The target is a DNA alkylation repair enzyme from Actinomycetes.

Target sequence: MTDAAAARDLVDLIRERLREAADPRRAPAQQAYMKSSMPFLGVTLPATRAIARTVTRDLTDAATLRDLVEHLWDAASHREERYAALAVLSSPHLRRDPHLPGLIERFVRTGQWWDYTDELSHRVAELLDDDPLPASALVRAWADDGDMWIRRSAIIAQLGRRARTDVGLLGDVIAANTDDREFFVRKAIGWALRDYARTDPGWVRAFVDAHGLSPLSRREALKHLGD

Starting nanobody: ELQLVESGGGLVQAGGSLTVSCAASGSFFSRFTMGWSRQAPGKERELVAEIDTNDYTWYADTVKGRFTISRDNAKNTLYLQMNSLKPEDTAMYYCAAENMAGDSDDDFSYWGQGTQVTVSG

The predicted pose of the binder on its target:
């Protein structure tokens, strides 16, 4: 069986499993919450992830996994198909794949919403862990991009990295966006600083004092720091 | 979108242990930062523990080392394990949720009705 034929069979299987798990009574609320023009099937996020992982459990071939991810994303008619694509993208067999940065960027740009952007940021954190010099350069370039979802990706790329956080990178990407009036960018700044404050509260206080953050970003950044 | 129901409260002797749970409805539980707050009679509500979408935790100094927050995203459930309980821990315990992605510019936007924990002795 060729890689392309295997990927098409797996797309069909994932779509079949998603439709078997669908709940049409749940779908309208999901769609409304995400403000999505793409409909939902009504599958819960855990069920969608479980389907994707079960179907791909024995798949180790990176080319087949990439083909599967791209077909699920590009041909999606329902939002859970894209969630399944992102679950497959998290496979350890794709982790150091040289095509991964391009896929992440394309899915952020074509997804244009926080649910995709924020899920994909976990892959960016892995790039920073695995290949820090080119990944840091990529993330800095993203911080100046015209697409606010790409700028948000740069800002939240280091969520959860704790002591592994490159604070120079964090400071640079936030400083490039402190004047941004987009709600999702201002929220992302506050989130990233609140997250890092768990590791180095003094750095975050100094950063907030040194930069003119929006009131939203400032309030979020300082939530757990007290006075 | 997110409804929260606490359970597992009760009467416990000082020095004892108790676990409270919060069952969440909704499709996007894993996207929420979750927390436990408590309110003793005549006092203001106090955030005691928080767990974010990456399972990183924060604890108030009054409970650090004694309480453990955890979550199970597959079951849409939040937990607070409370050990070495003191009479000062007597309070109504509330589950709360916030979506950092952009649900609202408010702090916790979703709250349960609470479960009573009473520590005697």

All structures and outcomes here were computed rather than measured, so treat them as plausible but unconfirmed predictions.

The first nanobody mutant had glutamate in place of Ser30, arginine in place of Asn54, aspartate in place of Glu98 and proline in place of Met100, and was predicted to strengthen binding greatly. In CDR1, Glu30 turned a hydrogen bond with target Arg49 into a salt bridge and packed against Leu45. In CDR2, the longer Arg54 hydrogen-bonded to target Ser121, His122 and the Asp118 backbone, where asparagine had made little contact. In CDR3, Asp98 kept only the salt bridge to target Lys187 but eased away from Glu220, and Pro100 traded target Trp191 and Arg194 for Trp114. The pose also shifted, and no single mutation could be credited. This became the baseline.

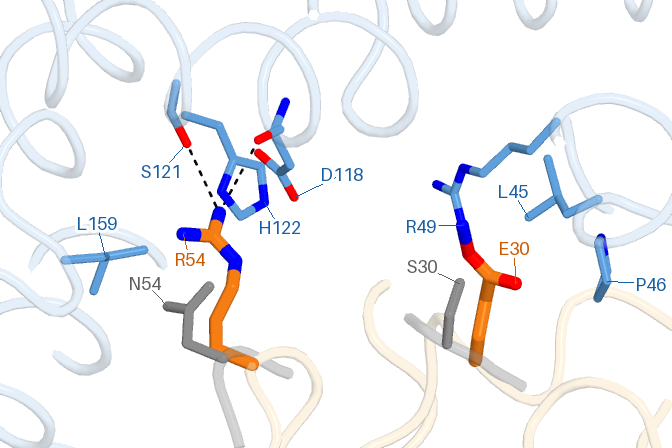
Arginine in place of Asn54 and glutamate in place of Ser30 (old side chains gray, new orange), with target Arg49, Ser121 and His122 (blue). Here and below, any dashes link polar atoms that lie close in one sampled model; the text counts only contacts that most of the models share.

Aspartate in place of Glu30, phenylalanine in place of Asn99 and glutamate in place of both Asp105 and Asp107 were expected to reduce affinity. Asp30 and Glu107 preserved the existing contacts, while Glu105 moved its salt bridge from target Arg219 to Arg186. Phe99 added packing on target Trp114 but lost the hydrogen bond to Tyr33, possibly a poor exchange.

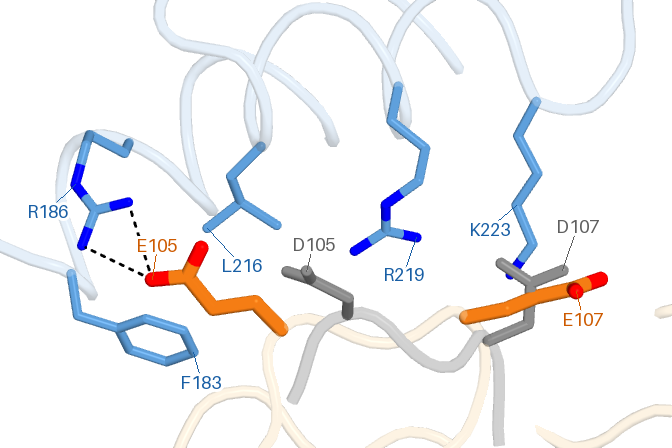
Glutamate in place of Asp105 and Asp107, with target Arg186, Arg219 and Lys223.

A mutant with glutamate in place of Tyr56, isoleucine in place of Trp58 and methionine in place of Asp103 was inferior by the score. Glu56 formed salt bridges with target Arg162 and Arg198, and the other two positions retained target His224 and Phe183. Binder Ser27 and Asn99 lost packing, but the contacts gave no clear explanation.

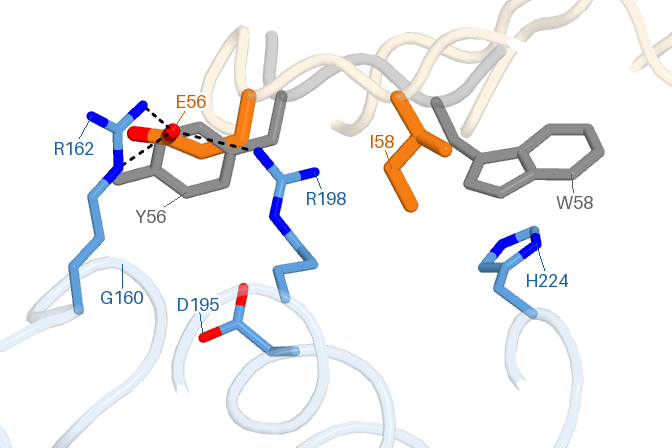
Glutamate in place of Tyr56 and isoleucine in place of Trp58, with target Arg162, Arg198 and His224.

Tryptophan in place of Tyr56, glycine in place of Ala101 and alanine in place of Asp106 were expected to enhance affinity. Trp56 left target Gly160 but stayed against Arg198, a natural partner for a broad aromatic ring. Gly101 and Ala106 only grazed the enzyme, yet neighboring Asp105 and Asp107 gained salt bridges to target Arg186 and Lys223, suggesting that CDR3 had settled differently. All three mutations joined the baseline.

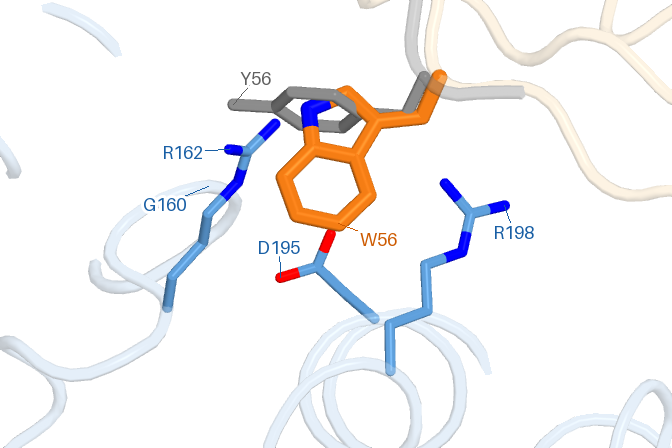
Tryptophan in place of Tyr56, with target Gly160 and Arg198.

Next came leucine in place of both Ser27 and Asp105, isoleucine in place of Glu30 and phenylalanine in place of Pro100, predicted to weaken binding sharply. Despite new hydrophobic contacts, the salt bridges to target Arg49 and Arg186 disappeared. Phe100 left target Trp114 for Lys187, Trp191 and Arg194, while binder Phe28 lost target Leu45 and Tyr83.

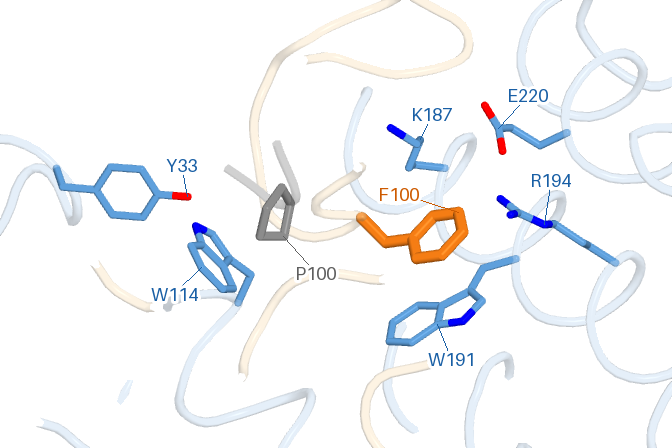
Phenylalanine in place of Pro100, with target Trp114, Lys187, Trp191 and Arg194.

With leucine in place of Phe28, serine in place of Glu50 and glutamine in place of Asp105, the nanobody was expected to be a much weaker binder. Phe28 had nestled among target Gln30, Tyr33, Met34, Phe40, Leu45 and Tyr83, whereas the smaller leucine reached only Tyr33 and Met34. Removing the two acids also broke their salt bridges to target Lys223 and Arg186. Any of these losses could have mattered.

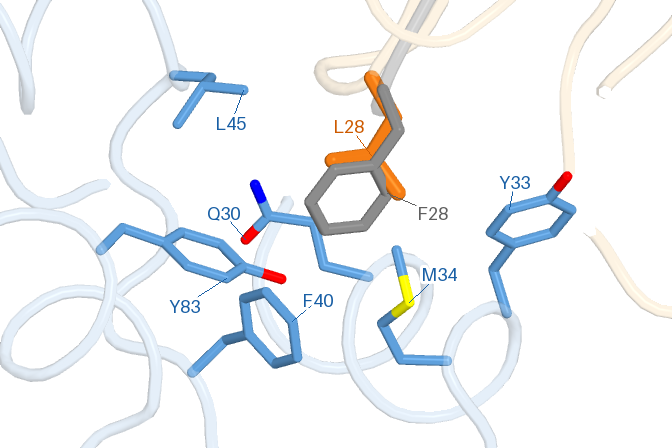
Leucine in place of Phe28, with target Tyr33, Met34, Phe40 and Tyr83.

Glutamate in place of Trp56, phenylalanine in place of both Asn99 and Gly102, and tyrosine in place of Pro100 gave a mutant far inferior by the score. Glu56 again paired with target Arg162 and Arg198. Both phenylalanines leaned on target Tyr33, but Asn99's hydrogen bond was gone, and Tyr100 lay against target Lys187 and Trp191. The added CDR3 bulk may have disturbed CDR1, which lost contacts with target Leu45 and Tyr83.

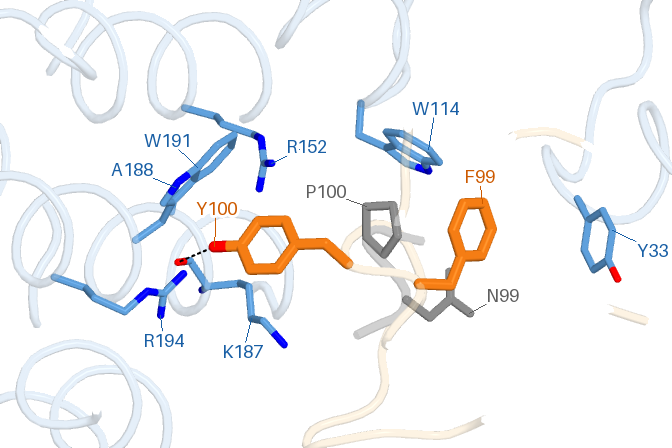
Tyrosine in place of Pro100 and phenylalanine in place of Asn99, with target Tyr33, Trp114 and Trp191.

Tyrosine in place of Glu30, Trp56 and Pro100, together with glutamate in place of Asn99, was expected to reduce affinity greatly. Tyr30 could not form the salt bridge to target Arg49, and Glu99 all but let go of target Tyr33. Tyr56 regained target Gly160, while Tyr100 again exchanged target Trp114 for Trp191 and binder Phe28 lost packing.

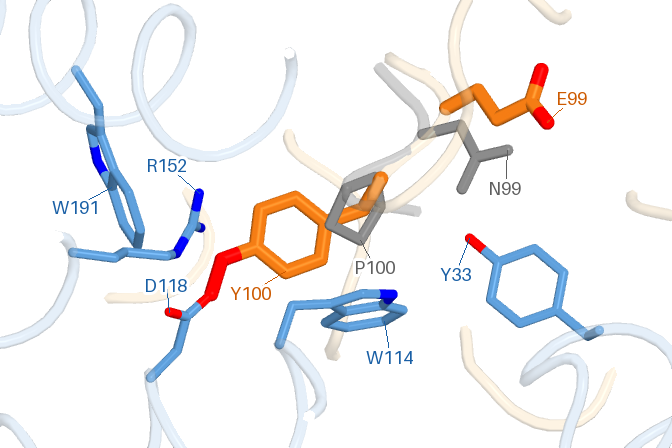
Tyrosine in place of Pro100 and glutamate in place of Asn99, with target Tyr33, Trp114 and Trp191.

Asparagine in place of Arg31, glutamine in place of Glu50 and methionine in place of Trp56 were predicted to weaken binding. The shorter Asn31 kept target Trp114 but lost Leu45 and a hydrogen bond to the Asp115 backbone. Gln50 reduced the salt bridge with target Lys223 to a hydrogen bond. Met56 packed against target Arg162 as well as Arg198, apparently without making up the difference.

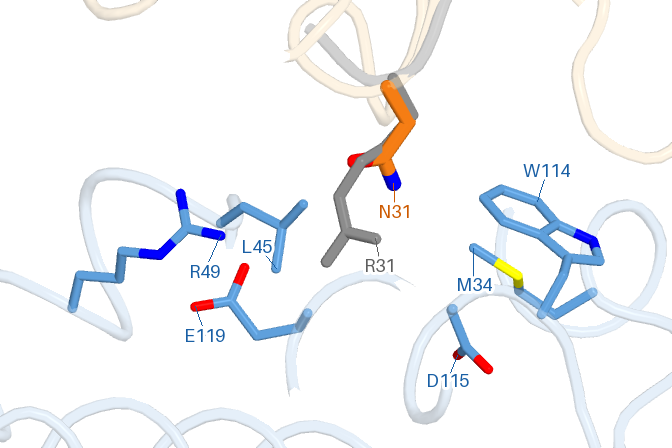
Asparagine in place of Arg31, with target Leu45, Trp114 and Asp115.

Leucine in place of Arg31, glutamate in place of Asp107 and tyrosine in place of Phe108 left predicted affinity essentially unchanged. Leu31 preserved packing on target Leu45 and Trp114, Glu107 stayed paired with target Lys223, and Tyr108 added a hydrogen bond to that lysine. This may have offset the lost bonds to target Asp115 and Arg49. The baseline stayed as it was.

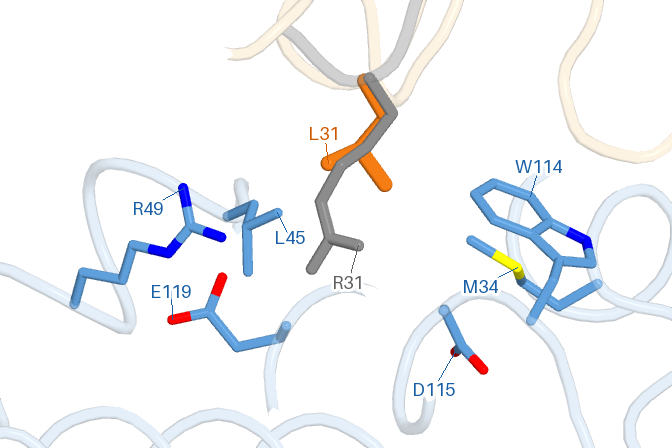
Leucine in place of Arg31, with target Leu45, Trp114 and Asp115.

Combining leucine in place of Arg31 with tyrosine in place of Phe32 and arginine in place of Trp56 was expected to give a weaker binder. Tyr32 gained a hydrogen bond to target Tyr33 as Leu31 again lost the one to target Asp115. Arg56 paired with target Asp195 but put positive charge beside Arg162 and Arg198. That repulsion may have contributed, as may the loss of CDR3 salt bridges to target Arg186 and Lys223.

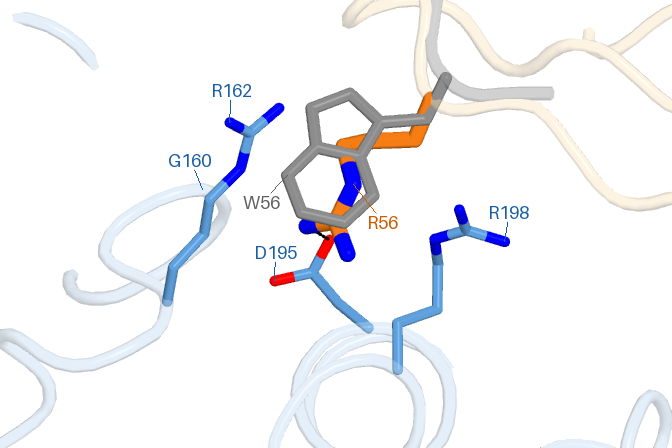
Arginine in place of Trp56, with target Arg162, Asp195 and Arg198.

Another mutant carried glutamine in place of Arg54, histidine in place of Trp58 and isoleucine in place of both Pro100 and Ser104. It was far inferior by the score. Gln54 lost the hydrogen bonds to target Ser121 and His122, and His58 no longer reached target His224. Both isoleucines made backbone hydrogen bonds to target Lys187, but Ile100 sat on target Trp191 and Arg194 instead of Trp114, like the original methionine.

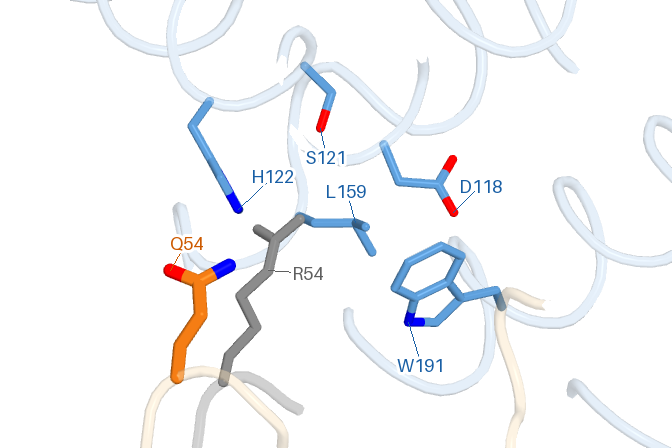
Glutamine in place of Arg54, with target Ser121, His122 and Leu159.

Leucine in place of both Ser27 and Glu30, methionine in place of Phe32 and glutamate in place of Asp103 were expected to reduce affinity. Leu27 extended its packing to target Arg26 and Ala29, and Glu103 found a salt bridge with target Lys35. These gains seemed outweighed by the losses: Leu30 could not pair with target Arg49, and Met32 only brushed target Tyr33, where phenylalanine had packed.

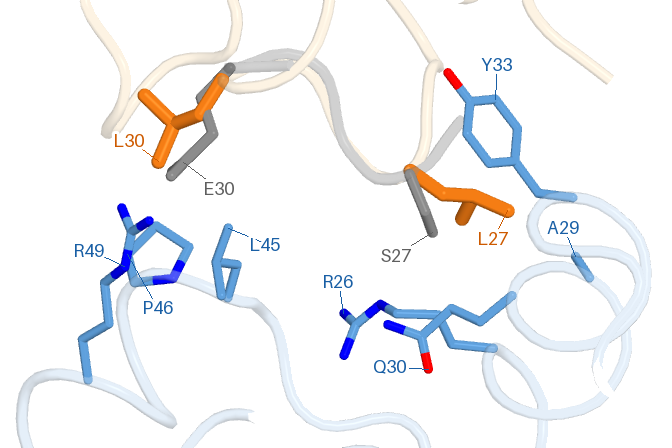
Leucine in place of Ser27 and Glu30, with target Arg26, Ala29, Pro46 and Arg49.

Phenylalanine in place of Glu30, aspartate in place of both Thr57 and Ala106, and valine in place of Gly101 were predicted to weaken binding substantially. Val101 added packing on target Trp114 and Phe184, Asp57's backbone bonded to target Arg198, and Asp106 found no stable partner. Likely costs lay in CDR1, where Phe30 lacked the salt bridge to target Arg49 and Phe28 lost target Leu45 and Tyr83.

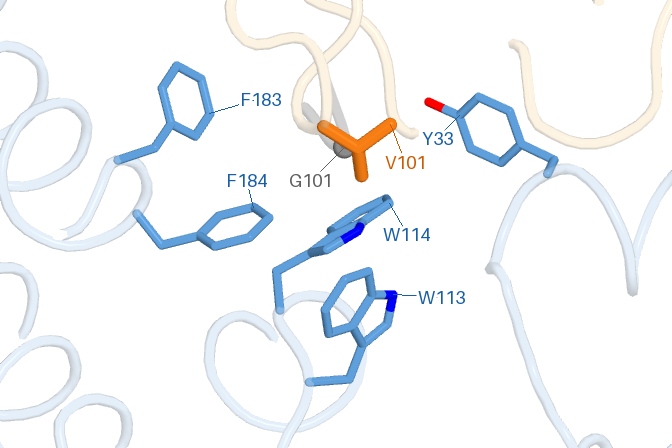
Valine in place of Gly101, with target Trp114 and Phe184.

With threonine in place of Ser27, tyrosine in place of Gly101 and glutamine in place of Phe108, the mutant was expected to be a weaker binder. Thr27 added target Ala29, while Gln108 had no lasting contact. Tyr101 packed against target Tyr33, Trp114 and Phe184, which glycine had hardly touched. However, CDR1 lost contacts with target Leu45 and Arg49, so filling this space may have nudged that loop aside.

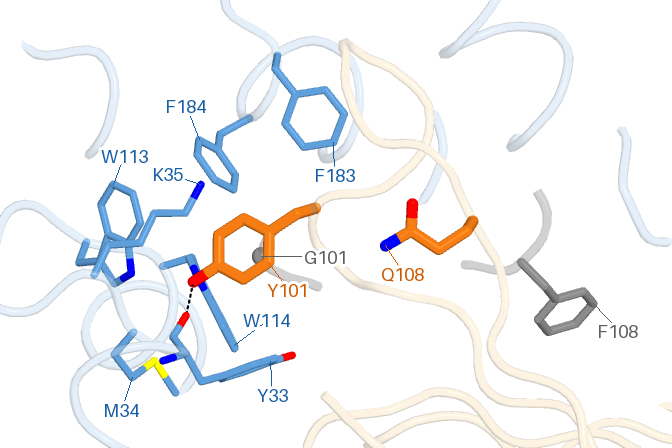
Tyrosine in place of Gly101 and glutamine in place of Phe108, with target Tyr33, Trp114 and Phe184.

The best design overall was the fourth mutant, carrying Glu30, Arg54, Trp56, Asp98, Pro100, Gly101 and Ala106. Its interface was confidently modelled, and it was expected to be a much stronger binder than the starting nanobody.

Final sequence: ELQLVESGGGLVQAGGSLTVSCAASGSFFERFTMGWSRQAPGKERELVAEIDTRDWTWYADTVKGRFTISRDNAKNTLYLQMNSLKPEDTAMYYCAADNPGGDSDADFSYWGQGTQVTVSG

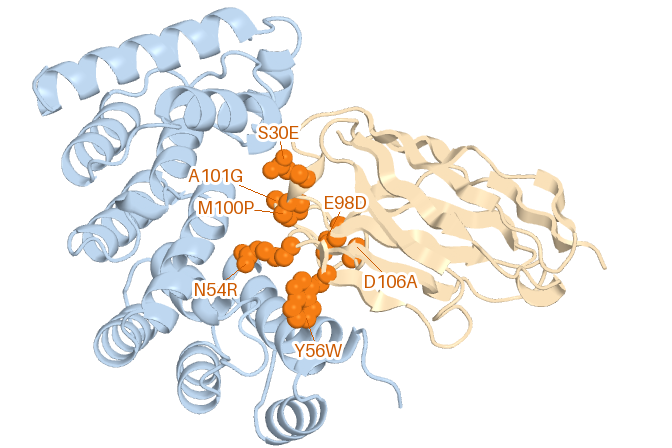
The final complex, with the target pale blue, the nanobody pale orange and the mutated side chains as orange spheres.

Because mutations always came in groups, the preferences at each position are inferences. In CDR1, the predictions favored aromatic Phe28 in the target patch around Tyr33 and Tyr83, glutamate at 30 facing target Arg49, and arginine or leucine at 31 against target Leu45 and Trp114. In CDR2, they favored acidic Glu50 near target Lys223, the long hydrogen-bonding Arg54 at target Ser121 and His122, and aromatics at 56 and 58 against target Arg198 and His224. In CDR3, they favored polar Asn99 beside target Tyr33, compact Pro100 and Gly101 near target Trp114, and acids at 98, 105 and 107 facing target Lys187, Arg186 and Lys223.

The predictions disfavored mutants with added bulk at binder positions 99 to 102, a hydrophobic residue at 30, or either charge at 56. Extra packing did not pay when it came at the expense of established salt bridges or the fit of binder Phe28.